Designing a minibinder against mitochondrial inner membrane protease subunit 2 from Thripinae

Target sequence: MPWRSLAALGRIIQVAVTTAVLIYPLVFQGDKFFKVRVFKVNGRSMHPCLNPYSSKCDDWVYVRDVGECEIHRGDVVTFIPPKDPSALFIKRVIGLEGDTVVKSDGASTSLITVPLGHYWVEGDNKGLSIDSQQFGPVPKSLLQSKAFYIIWPPSRWKKIFNEFSSECKPANQSEI

Starting binder sequence: QYSAPDYLAELRAIANDPSLSYAEKIRRQRRLLRRLRDDMQENNIDFTDDQYYELYYYLYYEYGPFYYFDDYQ

This is the structural model for those sequences.
């Protein structure tokens, strides 16, 4: 009877050790197998898409280097803002090179053609965002990453919405 | 450890390298600017006003019109 208990304990220990050995490379060398890049969203300039006013916790988003993906209209990107090389902003791409975009100064509007080699970016929270409406088009070399998913907090796990992609806009699940 | 003149010298070298394609210049400048941002978060790298102007000049002028600096909007 004690030998069966010792054998069962030995098997449990062997399974635990084997599992740890198999999982260890994935956890400690995850960047070798999975290039996980995470960006913590600060501020409310992307409300309601990111950091909505109803949320008490900052969103954390999964991002990929822009060199690994194609940038489309409506994508959410991180970039180094033109006048502060130490900062990192997150905004939505409104215009690609050659696009005509609307610039508003509160009293009037004008049409701006996005120069070659640039993007036009705006925050979803129009009343709070400091973006291309203030500092103009953003050179491609300042773009750093594209955001794909909210991965924290768990209650907000979802794909980041892009209204220009039918695959990303569920017809009956819009939230008001 | 890179200083502000070191970053500007590398930026000029990338911009003026005739062997690099447009896409490769963008990739190298992007990597350099990411490194600069990371360094500025960990170290005090002081740019003078003239050095900030030079940084801005190569990023905007080299690859597109100076839309931000042209007051035609």
């Amino acid at each position: 009877m004690p030998w069966r208990s010792l054998a069962a304990l030995g098997r449990i220990i062997q399974v635990a050790v084997t599992t740890a050995v198999l999982i260890y490379p994935l956890v400690f060398q995850g960047d070798k197998f999975f290039k996980v890049r995470v960006f913590k969203v600060n501020g409310r300039s992307m409300h309601p898409c990111l950091n909505p006013y109803s949320s008490k916790c900052d969103d954390w988003v999964y991002v990929r280097d822009v060199g690994e993906c194609e940038i489309h209209r409506g994508d959410v990107v991180t970039f180094i803002p033109p006048k502060d090389p130490s900062a990192l902003f997150i905004k939505r791409v409104i215009g690609l090179e050659g696009d005509t975009v609307v610039k508003s100064d509160g009293a009037s509007t004008s049409l701006i053609t996005v120069p070659l080699g640039h993007y036009w970016v705006e925050g979803d929270n129009k009343g709070l965002s400091i973006d291309s409406q203030q500092f103009g088009p953003v050179p491609k070399s300042l773009l750093q990453s594209k955001a794909f998913y909210i991965i924290w907090p768990p209650s907000r796990w979802k794909k980041i919405f892009n209204e220009f992609s039918s695959e990303c806009k569920p017809a009956n699940q819009s939230e008001i | 450890q890179y200083s502000a003149p070191d970053y500007l010298a590398e930026l000029r070298a990338i911009a003026n390298d005739p062997s690099l394609s447009y896409a490769e210049k963008i990739r190298r400048q992007r990597r350099l600017l990411r490194r600069l941002r990371d360094d500025m978060q960990e170290n005090n790298i002081d740019f003078t006003d003239d050095q900030y102007y030079e940084l801005y000049y190569y990023l905007y002028y080299e690859y597109g019109p100076f839309y931000y600096f042209d007051d035609y909007q």

The site includes the target's Ile80 to Leu88 loop, its Pro139 to Gln144 segment, and nearby Asp65, Val66 and His118. Every structure and outcome here is computed, and none is measured. Each step is compared with the parent, the best design so far. Substituted residues belong to the binder, and their contact partners belong to the target.

Step 1. Problem: In helix 2, Arg30 hydrogen-bonds to the backbone of target Lys140 and Leu143, and Leu33 rests against Ser141 and Leu142. Tyr68, in helix 4, touches Phe135. What does Arg30Lys + Leu33Gln + Tyr68Phe do? Solution: Computed binding goes down sharply, with no reliable pose. Lysine may not reproduce arginine's hydrogen bonds, and glutamine adds polarity beside a leucine, though neither effect is isolated.

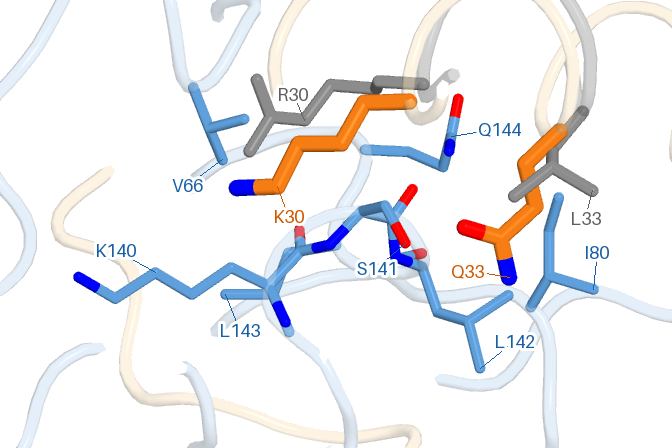
Arg30Lys and Leu33Gln are overlaid on the parent's pose near target Lys140 to Gln144, with old side chains gray, new ones orange and target residues blue. The close-ups each come from a single predicted structure, whose polar contacts are dashed; the description keeps to bonds found in a majority of the models.

Step 2. Problem: How does Ile26Leu + Arg37Gln fare in helix 2? Ile26 contacts target Lys140 and Ser141, while Arg37 lies along Ile80, Ser86 and Leu88 and hydrogen-bonds to the Ala87 backbone. Solution: It comes out far behind in the prediction and cannot be placed confidently. Shorter, neutral glutamine may miss the loop's backbone.

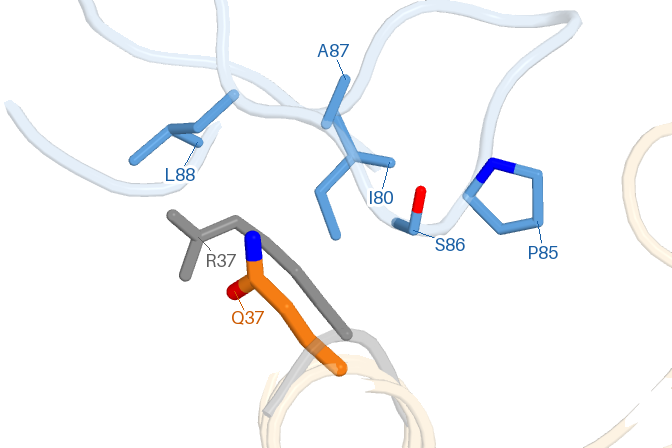
Arg37Gln is overlaid on the parent's pose beside target Ile80 and Pro85 to Leu88.

Step 3. Problem: Loop residue Ser19 has no stable partner, and Ile26 meets target Lys140 and Ser141. What follows from Ser19Asn + Ile26Val? Solution: The variant outperforms in silico and becomes the parent. Val26 keeps both partners and Asn19 finds none, so the contacts leave the gain unexplained.

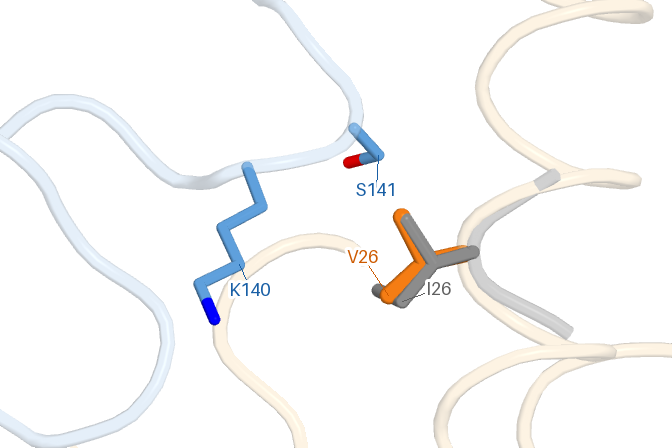
Ile26Val is shown with target Lys140 and Ser141.

Step 4. Problem: In helix 2, Asp38 lacks a steady contact and Met40 covers target Pro85 and Ser86. Tyr63, in helix 3, grazes Pro115, Leu116 and His118. How does Asp38Glu + Met40Tyr + Tyr63Met compare? Solution: It is computed to be unfavorable. The pose shifts: Tyr40 retains only Ser86, Met63 reaches Pro139, and binder Leu59 and Tyr60 lose contacts. Reduced nonpolar packing may be responsible.

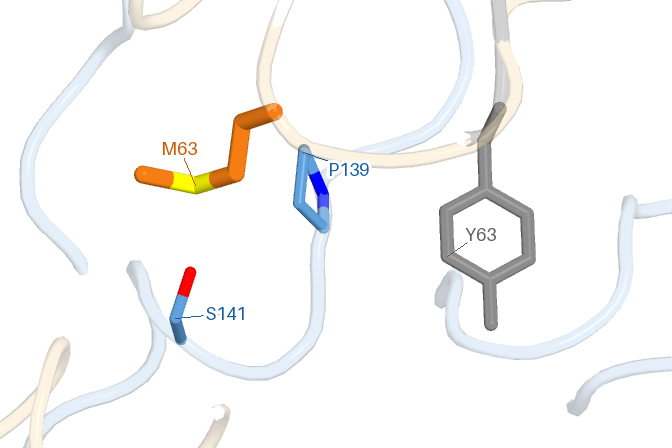
Tyr63Met is shown near target Pro139 and Ser141, with the parent overlaid on the new pose.

Step 5. Problem: Gln41 in helix 2 hydrogen-bonds to the target's Ser86 backbone, Tyr52 in helix 3 touches Pro85, and Asp71 in helix 4 has no lasting partner. What about Gln41Arg + Tyr52Thr + Asp71Tyr? Solution: Computed binding goes up, and all three are kept. Thr52 and Tyr71 meet Lys83, while Arg41 only brushes Ser86. Binder Arg37 gains a hydrogen bond to the Ser86 backbone, and binder Tyr56 adds Pro81 and Pro85, suggesting a closer fit around this loop.

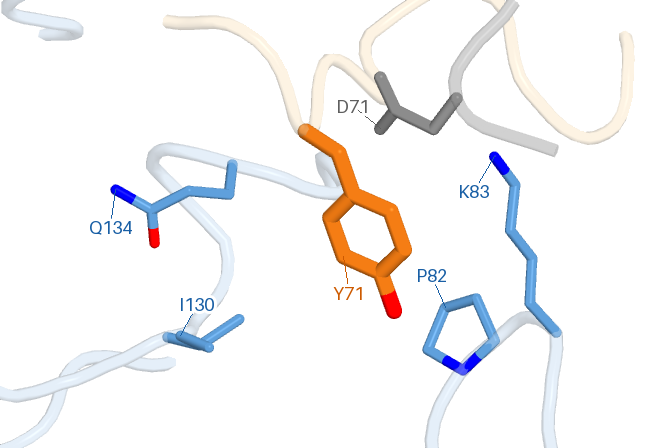
Asp71Tyr is shown near target Pro82, Lys83 and Gln134, with the parent overlaid on the new pose.

Step 6. Problem: Arg37 now hydrogen-bonds to the backbone of target Ser86 and Ala87, Leu59 in helix 3 touches Leu142, and Asp70 in helix 4 has no steady contact. What does Arg37Phe + Leu59Gln + Asp70Tyr bring? Solution: It underperforms badly in silico, without a dependable pose. Phenylalanine's ring cannot donate those hydrogen bonds, and glutamine probably suits Leu142 poorly.

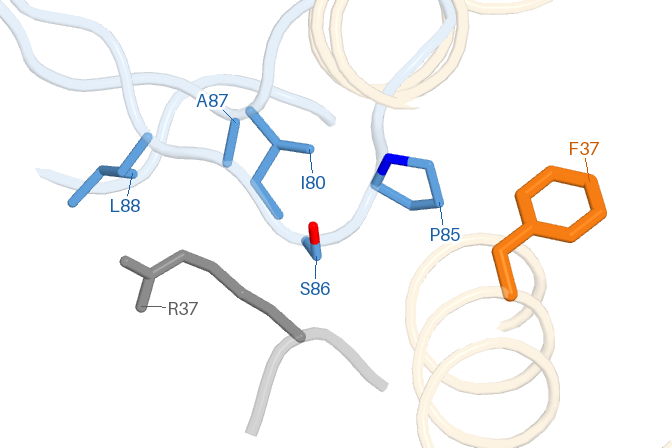
Arg37Phe is overlaid on the parent's pose beside target Ile80 and Pro85 to Leu88.

Step 7. Problem: Leu36 in helix 2 skims target Pro85, Arg37 holds the same loop, and Phe69 in helix 4 contacts Phe135. How does the chemically conservative Leu36Ile + Arg37Lys + Phe69Tyr perform? Solution: It is computed to be strongly unfavorable, and its placement is uncertain. Lysine keeps the charge, so arginine's branched hydrogen-bonding tip may matter, although the other substitutions could contribute.

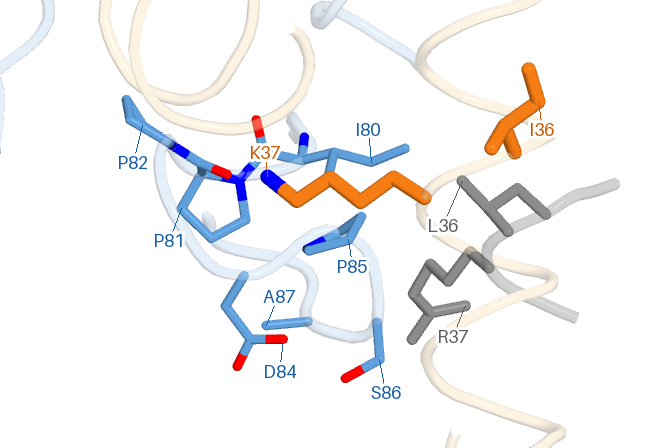
Arg37Lys and Leu36Ile are overlaid on the parent's pose near target Ile80, Pro85, Ser86 and Ala87.

Step 8. Problem: Ala23 in helix 2 and Phe47 in a loop lack stable partners, while Leu59 meets target Leu142. Where does Ala23Glu + Phe47Leu + Leu59Val land? Solution: It comes out ahead in the prediction and is the new parent. Val59 keeps Leu142, Leu47 grazes Pro85, and binder Thr52 gains Pro85. Binder Leu33 and Tyr60 lose contacts, however, so the reason is unclear.

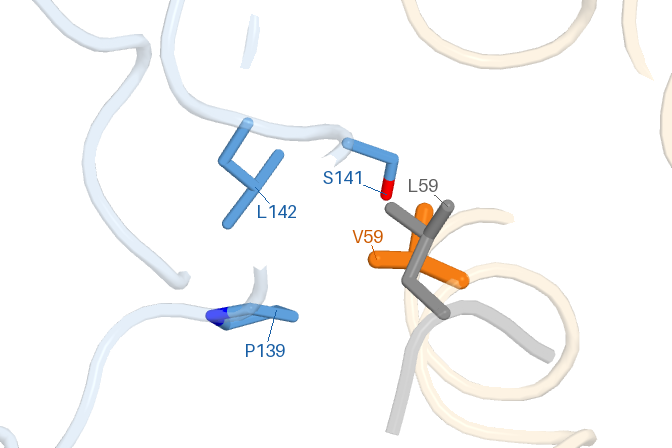
Leu59Val is shown with target Pro139, Ser141 and Leu142.

Step 9. Problem: Gln29 in helix 2 hydrogen-bonds to target Ser141, and Tyr67 in helix 4 lies against Pro115 and His118. What is the effect of Gln29Met + Tyr67Ala? Solution: Computed binding goes down. Met29 only brushes Ser141 and Ala67 has no steady contact. Binder Phe66 picks up Pro115, apparently too little to replace a hydrogen bond and an aromatic ring.

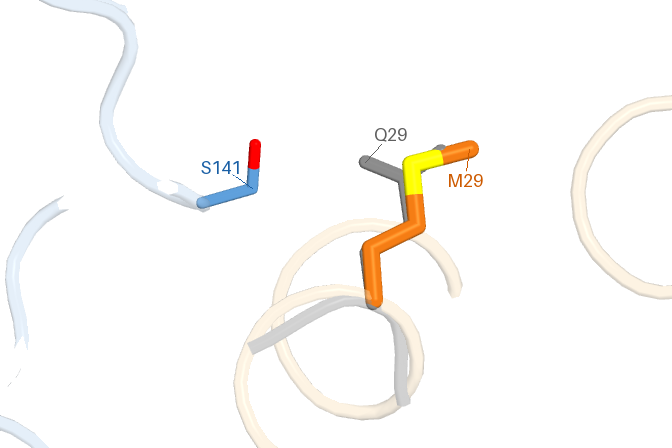
Gln29Met is shown beside target Ser141.

Step 10. Problem: Val26 contacts target Lys140 and Ser141, Leu47 skims Pro85, and Tyr71 now rests on Gly136. How does Val26Thr + Leu47Gln + Tyr71Ser fare? Solution: The variant underperforms heavily in silico. In a shifted pose, Thr26 keeps only Lys140, Gln47 and Ser71 lose their partners, and binder Gln29 leaves Ser141. New contacts elsewhere seem unable to offset the loss of nonpolar surface.

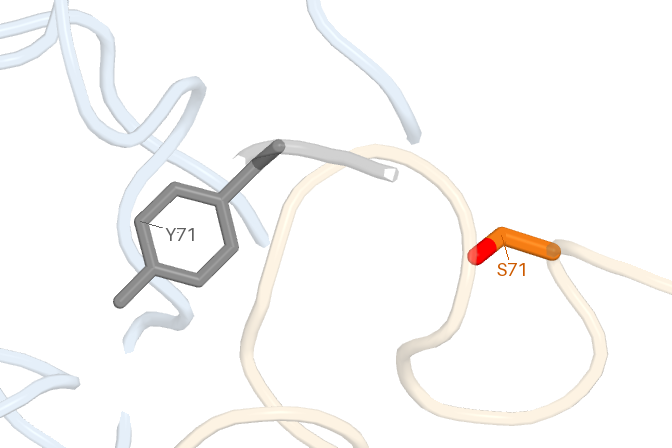
Tyr71Ser is shown with the parent overlaid on the new pose and no target residue near enough to draw.

Step 11. Problem: Leu33 lightly touches target Ile80, Ser141 and Leu142, Leu36 grazes Pro85, and Arg37 hydrogen-bonds to the loop backbone. What happens with Leu33Asp + Leu36Ile + Arg37Glu? Solution: No convincing pose emerges, and computed binding drops steeply. Two carboxylates are probably ill suited to nonpolar side chains and backbone oxygens.

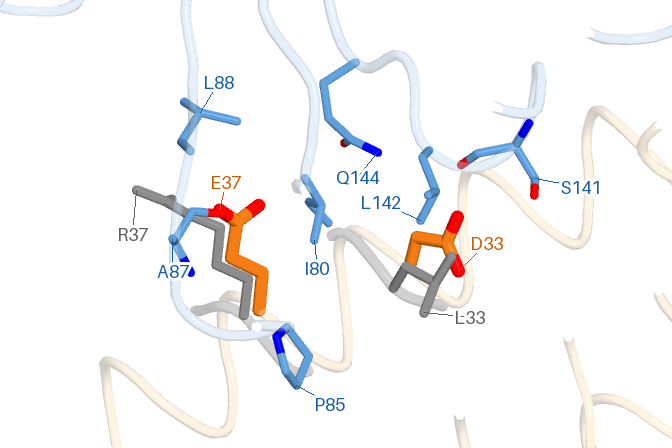
Arg37Glu and Leu33Asp are overlaid on the parent's pose near target Ile80, Ala87, Leu88 and Leu142.

Step 12. Problem: In helix 2, Arg34 forms a salt bridge with target Asp65 and Glu42 has no regular partner. Leu55, in helix 3, contacts Pro85. How does Arg34Ser + Glu42Arg + Leu55Met compare? Solution: It comes out behind in the prediction. Met55 keeps Pro85, but Ser34 merely grazes Ile80 and Gln144, and binder Val26 and Gln29 lose packing against Ser141. The missing salt bridge is a plausible cause.

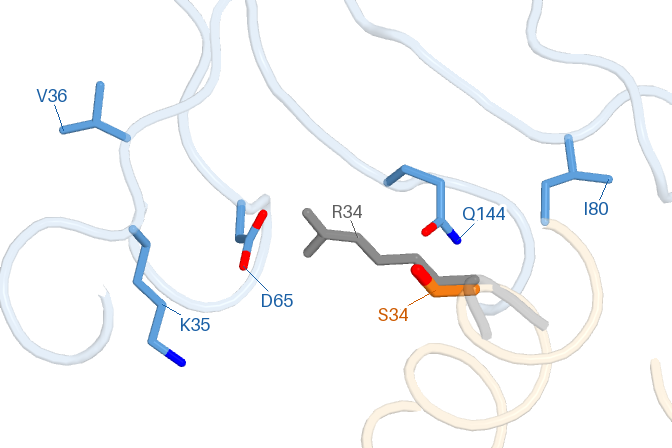
Arg34Ser is shown with target Asp65, Ile80 and Gln144.

Step 13. Problem: Arg37 lies along target Ser86 to Leu88, Tyr60 in helix 3 meets Pro139, and Tyr71 covers Gly136. What does Arg37Trp + Tyr60Gln + Tyr71Leu do? Solution: The combination is computed to be highly unfavorable and has no trustworthy pose. Rigid tryptophan may not fit arginine's place, and two rings that packed against the target are gone.

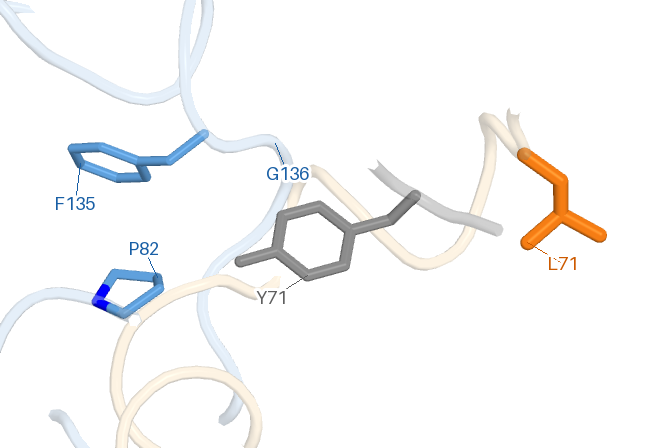
Tyr71Leu is overlaid on the parent's pose near target Pro82, Phe135 and Gly136.

Step 14. Problem: With Arg37 on the target's Ser86 and Ala87 backbone and Tyr71 on Gly136, what follows from Arg37Glu + Tyr71Leu? Solution: It falls far behind in the prediction, with no settled pose. Glutamate cannot donate hydrogen bonds to backbone oxygens, a likely problem, though Leu71 may share the blame.

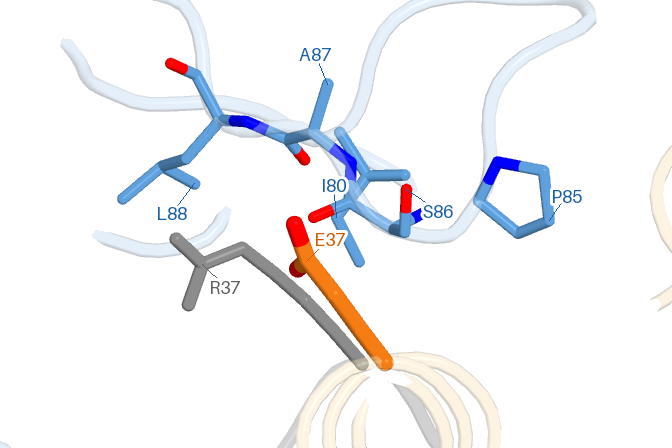
Arg37Glu is overlaid on the parent's pose beside target Ile80 and Pro85 to Leu88.

Step 15. Problem: Arg34 pairs with target Asp65, and Tyr71 touches Gly136. How does Arg34Pro + Tyr71Thr perform? Solution: Computed binding goes down greatly, and the pose is unresolved. Proline cannot form the salt bridge and may distort helix 2, while threonine offers less surface than tyrosine.

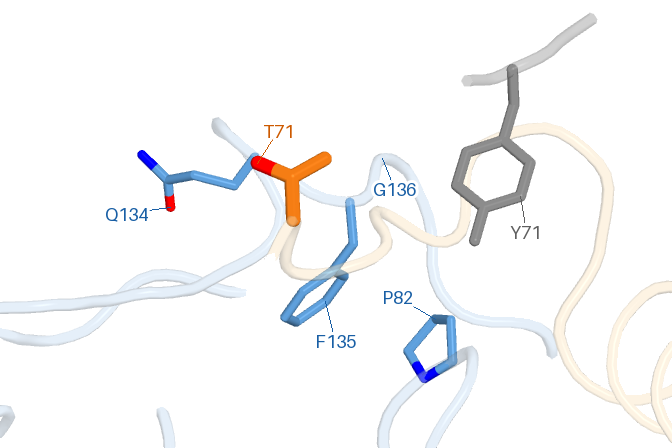
Tyr71Thr is overlaid on the parent's pose near target Pro82 and Gln134 to Gly136.

Step 16. Problem: Tyr22 in helix 2 brushes target Gly117 and Lys140. Tyr56 in helix 3 hydrogen-bonds to the Pro81 and Asp84 backbone and contacts Pro82, Lys83, Pro85 and Leu142. What about Tyr22Gln + Tyr56Glu? Solution: It underperforms severely in silico and lacks a credible pose. Losing Tyr56 probably matters more, since glutamate replaces a well-packed ring with a charge.

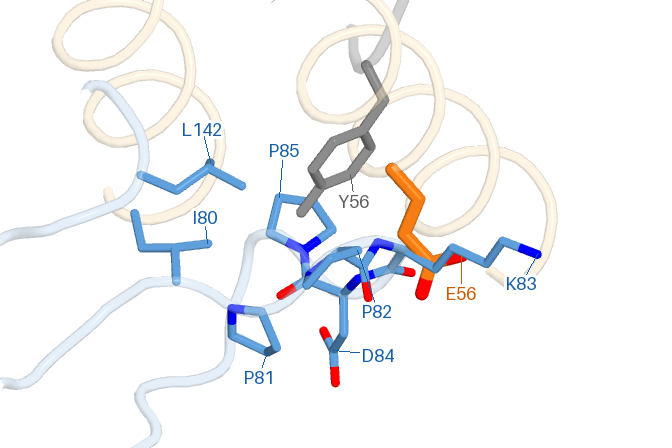
Tyr56Glu is overlaid on the parent's pose beside target Ile80 to Pro85 and Leu142.

The best design comes from step 8 and carries Ser19Asn + Ala23Glu + Ile26Val + Gln41Arg + Phe47Leu + Tyr52Thr + Leu59Val + Asp71Tyr. It comes out far ahead of the start in the prediction, with a confidently modelled interface.

Final binder sequence: QYSAPDYLAELRAIANDPNLSYEEKVRRQRRLLRRLRDDMRENNIDLTDDQTYELYYYVYYEYGPFYYFDYYQ

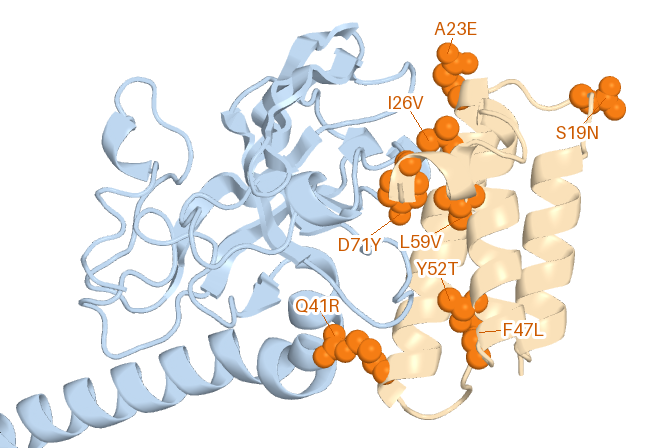
The final complex shows the target in pale blue, the binder in pale orange, and side chains that differ from the start as orange spheres.

What does this target want? Because substitutions always come in groups, each preference is an inference. The predictions favor arginine at binder positions 30 and 37, hydrogen-bonding to the target's backbone, and at 34, pairing with Asp65. They also favor binder Gln29 against Ser141, and binder Tyr56 providing both a ring and hydrogen bonds to the proline-rich loop.

Around these, the predictions favor nonpolar binder residues: valine at 26 and 59, and Met40 and Leu55 against target Pro85. Tyrosines at binder positions 60, 63, 67 and 71 extend the packing over target Pro139, His118, Pro115 and Gly136.

The predictions argue most consistently against replacing binder Arg37, since every variant that does so loses its pose, even with lysine. They also disfavor acidic residues at 33 and 56, proline within helix 2, polar residues in place of the nonpolar contacts, and removal of the tyrosine rings at 67 and 71.